# Mutating a two-helix minibinder against a Bacteroidales TIR domain

The target was a Toll/interleukin-1 receptor (TIR) domain-containing protein from Bacteroidales, and the binder had 67 residues. Nothing was made or tested in a lab: all structures and binding effects are predictions.

Target sequence: MPNPDIPIDDKANPNPDEMDHQVFISYSRKDSEAVRPICGILNELNVKYWIDIDGIYSGDNYKEIIGHAIKETDLVLFVSSVNSNSSKNVTKEIGLADKYGKTIIPVRLDNSPYNPKIDYDLNSIDCIDISGGNPEMYEKLRKTVRARLVISCSSTKK

Starting binder: QRLSAEAKRQIRELFQQYPERMNEFWAEQEAIERRGGGGDEEKRRIEQEMEETRAEVAKKLRAILAQ

A model of the two together, with the target as the first chain:
Amino acid sequence: MPNPDIPIDDKANPNPDEMDHQVFISYSRKDSEAVRPICGILNELNVKYWIDIDGIYSGDNYKEIIGHAIKETDLVLFVSSVNSNSSKNVTKEIGLADKYGKTIIPVRLDNSPYNPKIDYDLNSIDCIDISGGNPEMYEKLRKTVRARLVISCSSTKK
Amino acid sequence: QRLSAEAKRQIRELFQQYPERMNEFWAEQEAIERRGGGGDEEKRRIEQEMEETRAEVAKKLRAILAQ
């Protein structure tokens, strides 16, 4: 028997509670201590995320795997520091995120300048500065991630 | 694009499971830090387990890519 629940619905809105949101965390492993509380926030939000691909795999398919991961994500968190801004892997990840039209949130650990290869893409984007350890900035990160994931899921980037 | 739809699904699942494993290790490291002095052998064991987990995930990833 046909299922009458299948037919047309021109108001097919995704249910926010049922959406499978993915975040890509781009960071230097030298900053691993700073990344733990960021991951803690994502865990509290029940957000699934990609992390540590470059610590796991360094073969010829690296760019393809990173590209696949970023294409599936709704949001890229760029953990910006003197370490990540001098990292070729992080720079490639941010460049791919921009190429694919993904939302990027810079999360600053310090005042280092962005790598020149990605600087143009990032300077028009508000950042979240957690360099001081200020709890209010971690709360701002939580609110920003929550807001951006809802927006990313409800719109198609062109 | 060389990745099949099945490979993409497998990679996604693998890297969703990986942070869950790392969170368990991070919780264990935090517990050691809370105890204070000592625990050097326990710290080294956890670091070894984390590296073994990364190696296991790398092996699974290579198997997916070889299909």

The binder's first helix lay across the target's Trp50 and the neighboring loop, reaching Arg36 at one end and Glu72 at the other. Its second helix rested on the target's Ile56, Tyr57 and Ile65, while its N-terminal loop met Glu64.

Every mutation was in the binder. Each trial was built on and compared with the reference, the best design so far, which at first was the starting binder.

## Trial 1

Compared with the reference, the binder carrying p.Asn23His showed a large loss of predicted affinity. In the first helix, Asn23 had hydrogen-bonded to the target's Asn43 and Tyr49. Histidine kept only the Asn43 bond, perhaps because its ring fitted less easily than a compact amide.

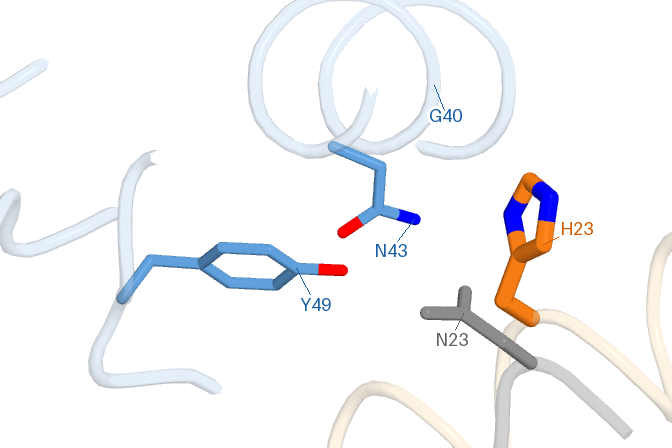
p.Asn23His beside target Asn43 and Tyr49, with the old side chain gray, the new one orange and target residues blue. Dashes in these pictures mark polar contacts in a single prediction; the text counts only contacts that most of the models share.

## Trial 2

Here p.Phe15Ile sharply lowered predicted binding. Phe15, midway along the interface, had nestled against the target's Trp50, Ile53 and Ile56. Isoleucine touched Trp50 and Ile65 instead, and the binder shifted, losing contacts near its N-terminus. The smaller, branched side chain probably could not span the same hydrophobic patch.

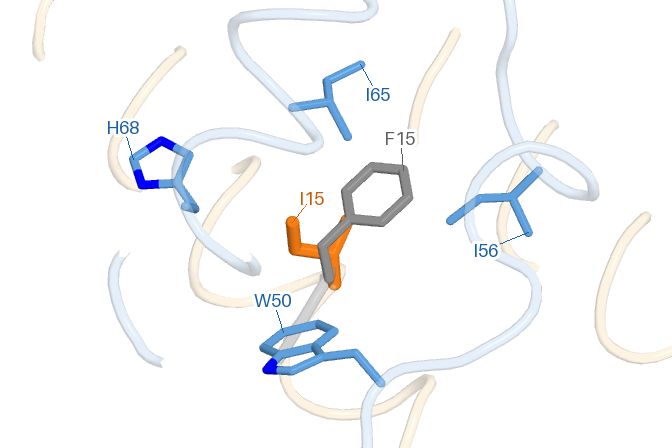
p.Phe15Ile near target Trp50, Ile56 and Ile65, with the old binder overlaid on the new pose.

## Trial 3

For the variant combining p.Gln1Asn, p.Leu3Val and p.Ile11Ser, the result was a large predicted loss. Asn1 made no lasting contact, Val3 gave up leucine's hold on the target's Glu64 and His68, and Ser11 left Trp50. Removing hydrophobic surface may have loosened this end, though no mutation could be singled out.

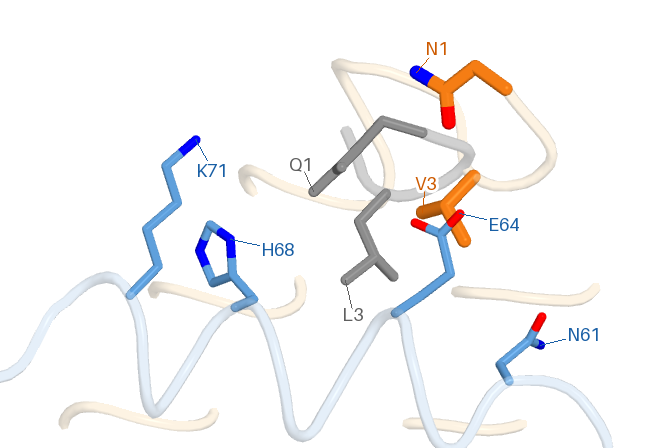
p.Leu3Val and p.Gln1Asn near target Asn61, Glu64 and His68.

## Trial 4

Against the reference, the binder with p.Asn23Phe, p.Trp26Phe and p.Gln29Met showed far weaker predicted affinity. It could not be placed reliably on the target. Asn23 and Gln29 had hydrogen-bonded to the target, the latter to Arg36, while Trp26 lay against Arg36 and Cys39. The nonpolar replacements could not offer the same bonds, a possible explanation.

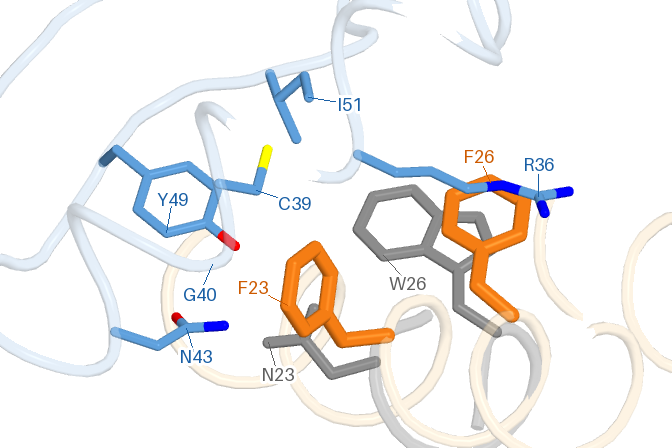
p.Asn23Phe and p.Trp26Phe overlaid on the earlier pose, near target Arg36, Cys39 and Asn43.

## Trial 5

The p.Arg12Phe mutation cut predicted binding steeply. Arginine had done double duty, leaning on the target's Trp50 and forming a salt bridge with Glu72. Phenylalanine did neither and settled against Asp20, suggesting that this first-helix site suited a long, positively charged side chain.

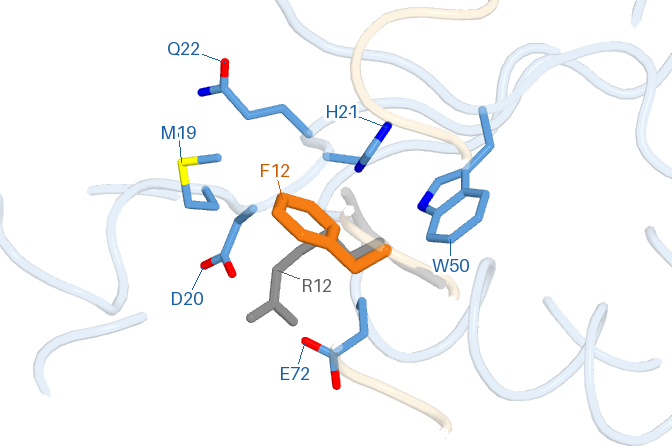
p.Arg12Phe among target Asp20, Trp50 and Glu72.

## Trial 6

With p.Phe15Val, predicted binding fell far below the reference. No dependable pose emerged. Valine is smaller even than isoleucine and presumably covered too little of the target's Trp50, Ile53 and Ile56.

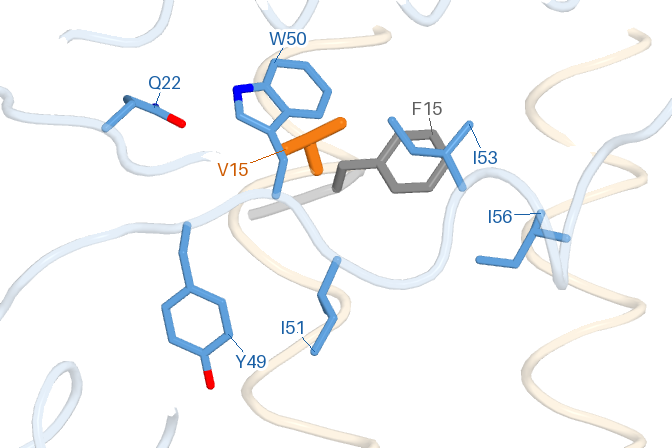
p.Phe15Val overlaid on the earlier pose, near target Trp50, Ile53 and Ile56.

## Trial 7

Relative to the reference, the p.Tyr18Lys binder showed a large drop in predicted affinity. Its position was uncertain. Tyr18 had pressed against the target's loop at Ile51 and Asp52, touched Ile56 and hydrogen-bonded to Asp52. Lysine might complement that aspartate, but probably could not replace the ring's broad surface.

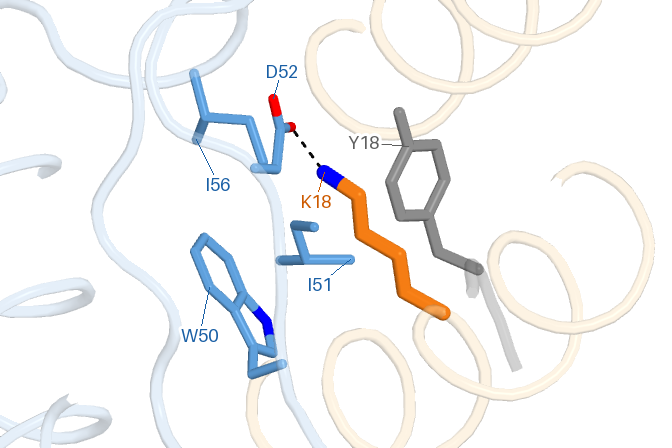
p.Tyr18Lys near target Ile51, Asp52 and Ile56.

## Trial 8

Together, p.Phe15Tyr, p.Gln16Leu and p.Leu65Ile greatly lowered predicted binding. The original residues had touched the target's Trp50 patch, Lys48 and Tyr57 region, respectively, and the variant had no convincing pose. Tyrosine's hydroxyl may have been unwelcome in a hydrophobic site, but the other mutations could also have been responsible.

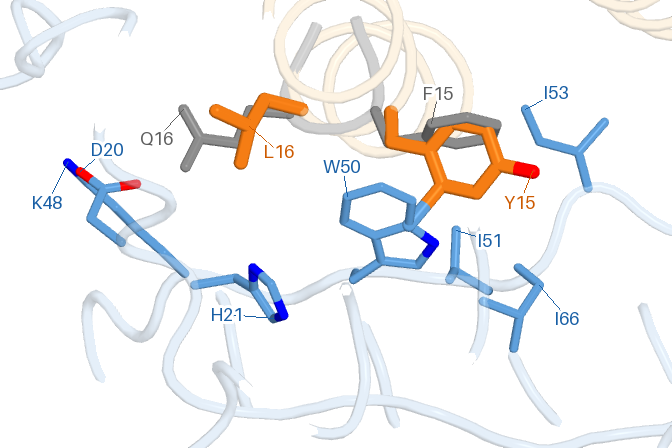
p.Phe15Tyr and p.Gln16Leu near target Lys48, Trp50 and Ile53.

## Trial 9

For p.Pro19Ala, the result was a gain in predicted binding, and this variant became the reference. Proline had touched the target's Tyr49 and Ile51, while alanine kept only Tyr49, so contacts did not explain the gain. Proline lacks the backbone NH used in helical hydrogen bonding, and alanine may have steadied the first helix.

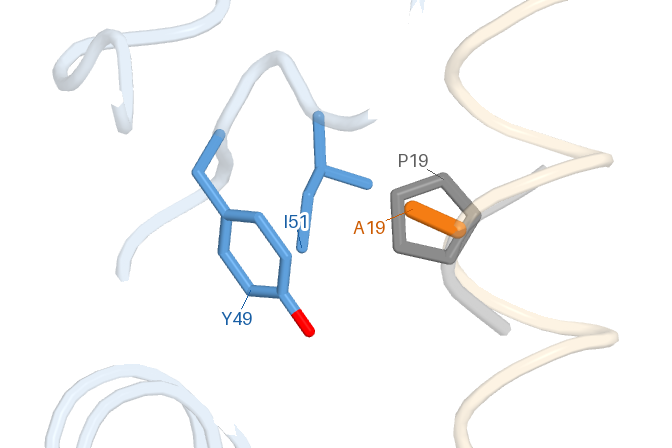
p.Pro19Ala beside target Tyr49 and Ile51.

## Trial 10

Compared with the new reference, the binder carrying p.Arg54Ala, p.Val57Glu and p.Ala58Val showed a large loss of predicted affinity. No reliable pose was found. All these second-helix positions had touched the target's Ile56. Removing Arg54 took a like charge away from the target's Arg29, but putting glutamate beside hydrophobic Ile56, or crowding position 58, may have cost more.

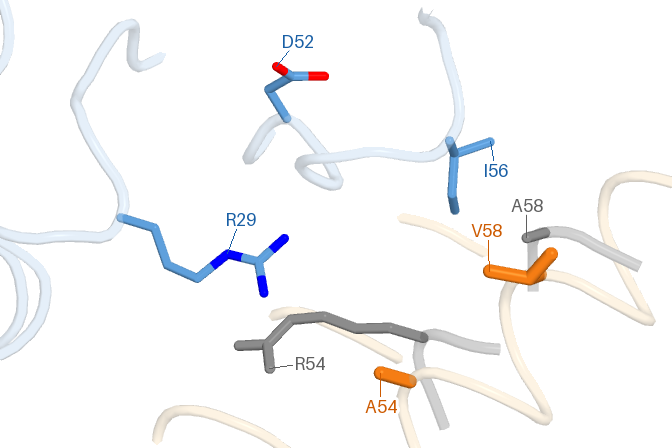
p.Arg54Ala and p.Ala58Val near target Arg29, Asp52 and Ile56.

## Trial 11

Here p.Leu3Glu lowered predicted binding by a wide margin. In the N-terminal loop, Leu3 had rested on the target's Glu64 and made a backbone hydrogen bond to it. Glutamate lost both interactions and put negative charges close together, likely adding repulsion to the lost packing.

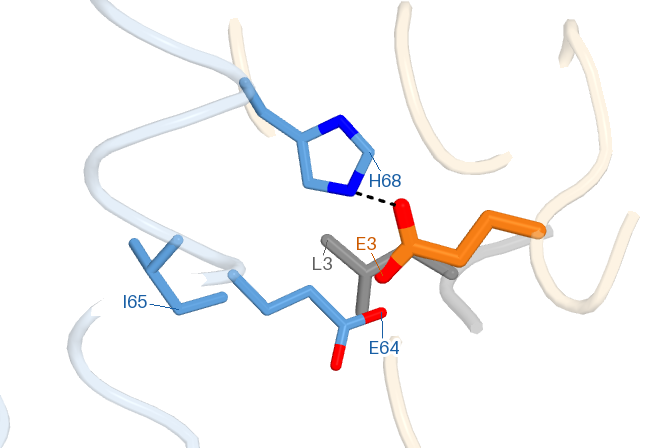
p.Leu3Glu near target Glu64, Ile65 and His68.

## Trial 12

The variant combining p.Ala7Gln, p.Trp26Tyr and p.Val57Thr gained in predicted binding and became the reference. Position 7 still made no lasting contact. Tyr26 kept the target's Arg36 and Cys39 but let go of Ile51, and Thr57 stayed on Ile56. The binder's Asn23 now touched Asn43 without a hydrogen bond, and its Arg54 left Arg29 and Ile56. These contacts offered no clear explanation, and no mutation could take sole credit.

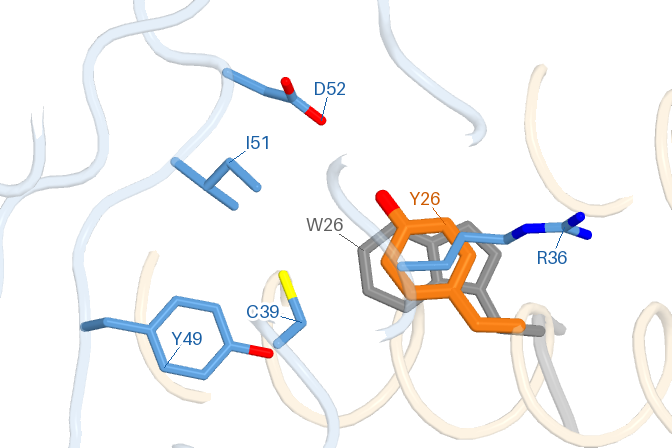
p.Trp26Tyr near target Arg36, Cys39 and Ile51.

## Trial 13

Against that reference, the binder with p.Ile11Val, p.Arg12His and p.Ala19Gly showed lower predicted affinity. Val11 kept the target's Trp50 but lost Ile65. His12 left Trp50 for Met19 and His21, and swapped the Glu72 salt bridge for a hydrogen bond. Gly19 only grazed Tyr49 and may have loosened the helix. Any of these could have contributed.

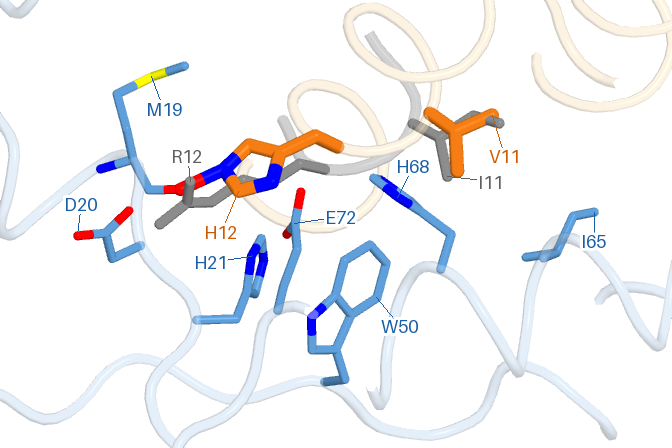
p.Arg12His and p.Ile11Val near target His21, Trp50, Ile65 and Glu72.

## Trial 14

Applied to the current reference, p.Asn23His greatly reduced predicted binding. Histidine moved from the target's Asn43 to Ser32 and Arg36, and the whole binder shifted, breaking N-terminal hydrogen bonds to Asn61 and Glu64. Since Asn23 had no hydrogen bond to lose in this reference, the ring's size or shape seemed the likelier problem.

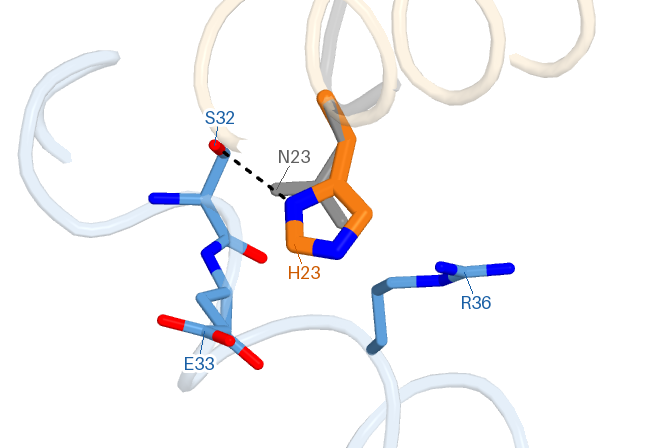
p.Asn23His near target Ser32 and Arg36, with the old binder overlaid on the new pose.

## Trial 15

For p.Glu6Arg, predicted binding was about level with the reference, which stayed in place. Neither side chain made lasting contact with the target, probably explaining why this first-helix position tolerated a charge reversal.

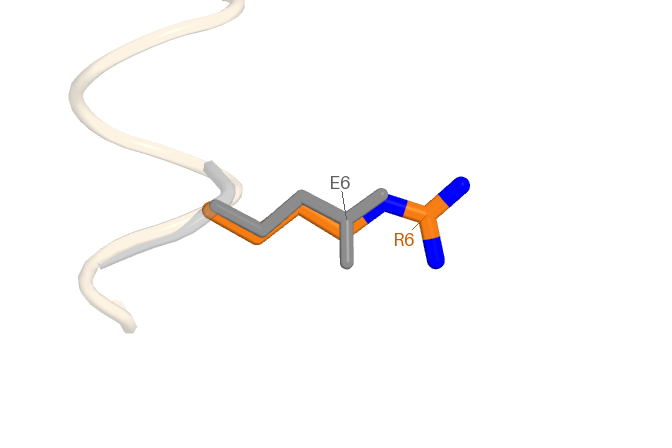
p.Glu6Arg, with no target residue near enough to be drawn.

## Trial 16

Compared with the reference, the binder carrying p.Leu3Arg, p.Arg12Lys and p.Leu61Thr showed a steep fall in predicted affinity. Its placement was unresolved. Both leucines had touched the target's Ile65, and Leu61 also met Tyr57. Polar replacements may have weakened that cluster, while lysine, though still positive, may not have matched arginine's fit against Trp50 and Glu72.

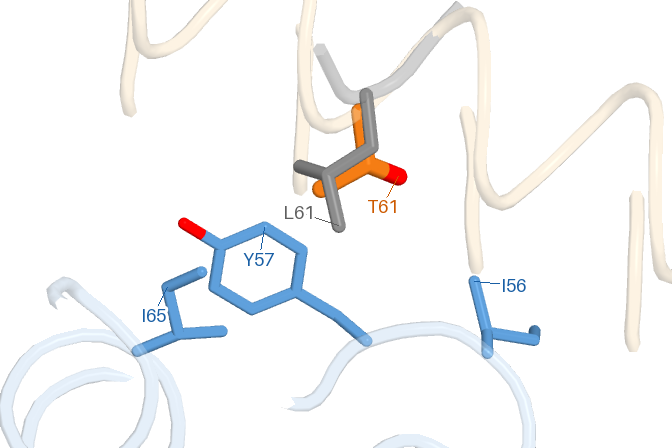
p.Leu61Thr overlaid on the earlier pose, near target Ile56, Tyr57 and Ile65.

## Trial 17

The p.Leu65Arg mutation strongly lowered predicted binding. Near the end of the second helix, Leu65 had sat against the target's Tyr57, Asn61 and Ile65. Arginine kept Asn61 and gained a salt bridge to Glu64, but lost Tyr57 and Ile65, and the binder's N-terminal contacts loosened. The charge pair apparently could not make up for leucine's packing.

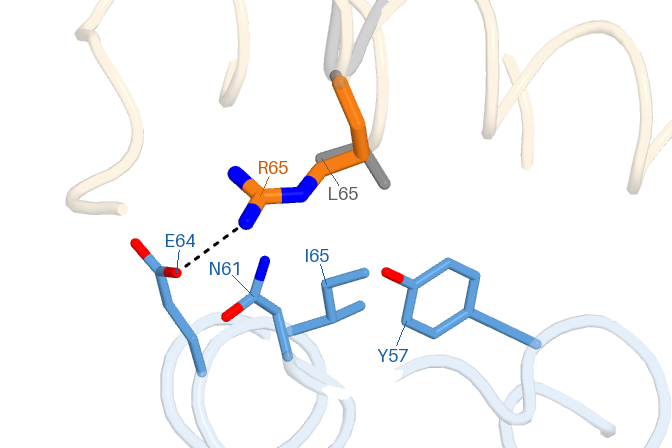
p.Leu65Arg among target Tyr57, Asn61, Glu64 and Ile65.

## What this target wants

The best design came from trial 12 and carried p.Ala7Gln, p.Pro19Ala, p.Trp26Tyr and p.Val57Thr. It was predicted to bind better than the start, with a confidently modelled interface.

Final binder: QRLSAEQKRQIRELFQQYAERMNEFYAEQEAIERRGGGGDEEKRRIEQEMEETRAETAKKLRAILAQ

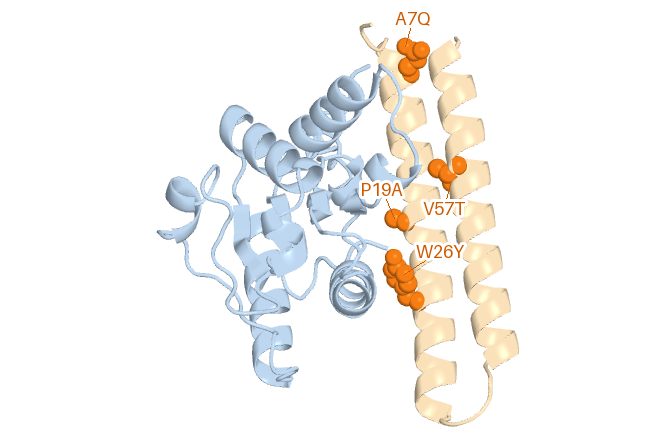
The final complex, with the target pale blue, the binder pale orange and side chains that differ from the start as orange spheres.

The predictions favor an aromatic center: binder Phe15 on the target's Trp50, Ile53 and Ile56, and binder Tyr18 along the Ile51–Asp52 loop. They also favor leucine at binder positions 3 and 65. These joined Ile11 and Leu61 around the target's Ile65, although the latter two were only changed in combinations.

Elsewhere on the binder, the predictions favor arginine at 12 to reach the target's Trp50 and Glu72, alanine over proline at 19, and a compact asparagine at 23. Tyrosine at 26 and threonine at 57 were compatible with the best design, and position 6 tolerated either charge.

They argue against smaller, branched side chains at 15, histidine at 23, an acid beside the target's Glu64, and trading the packing at 18 or 65 for a positive charge.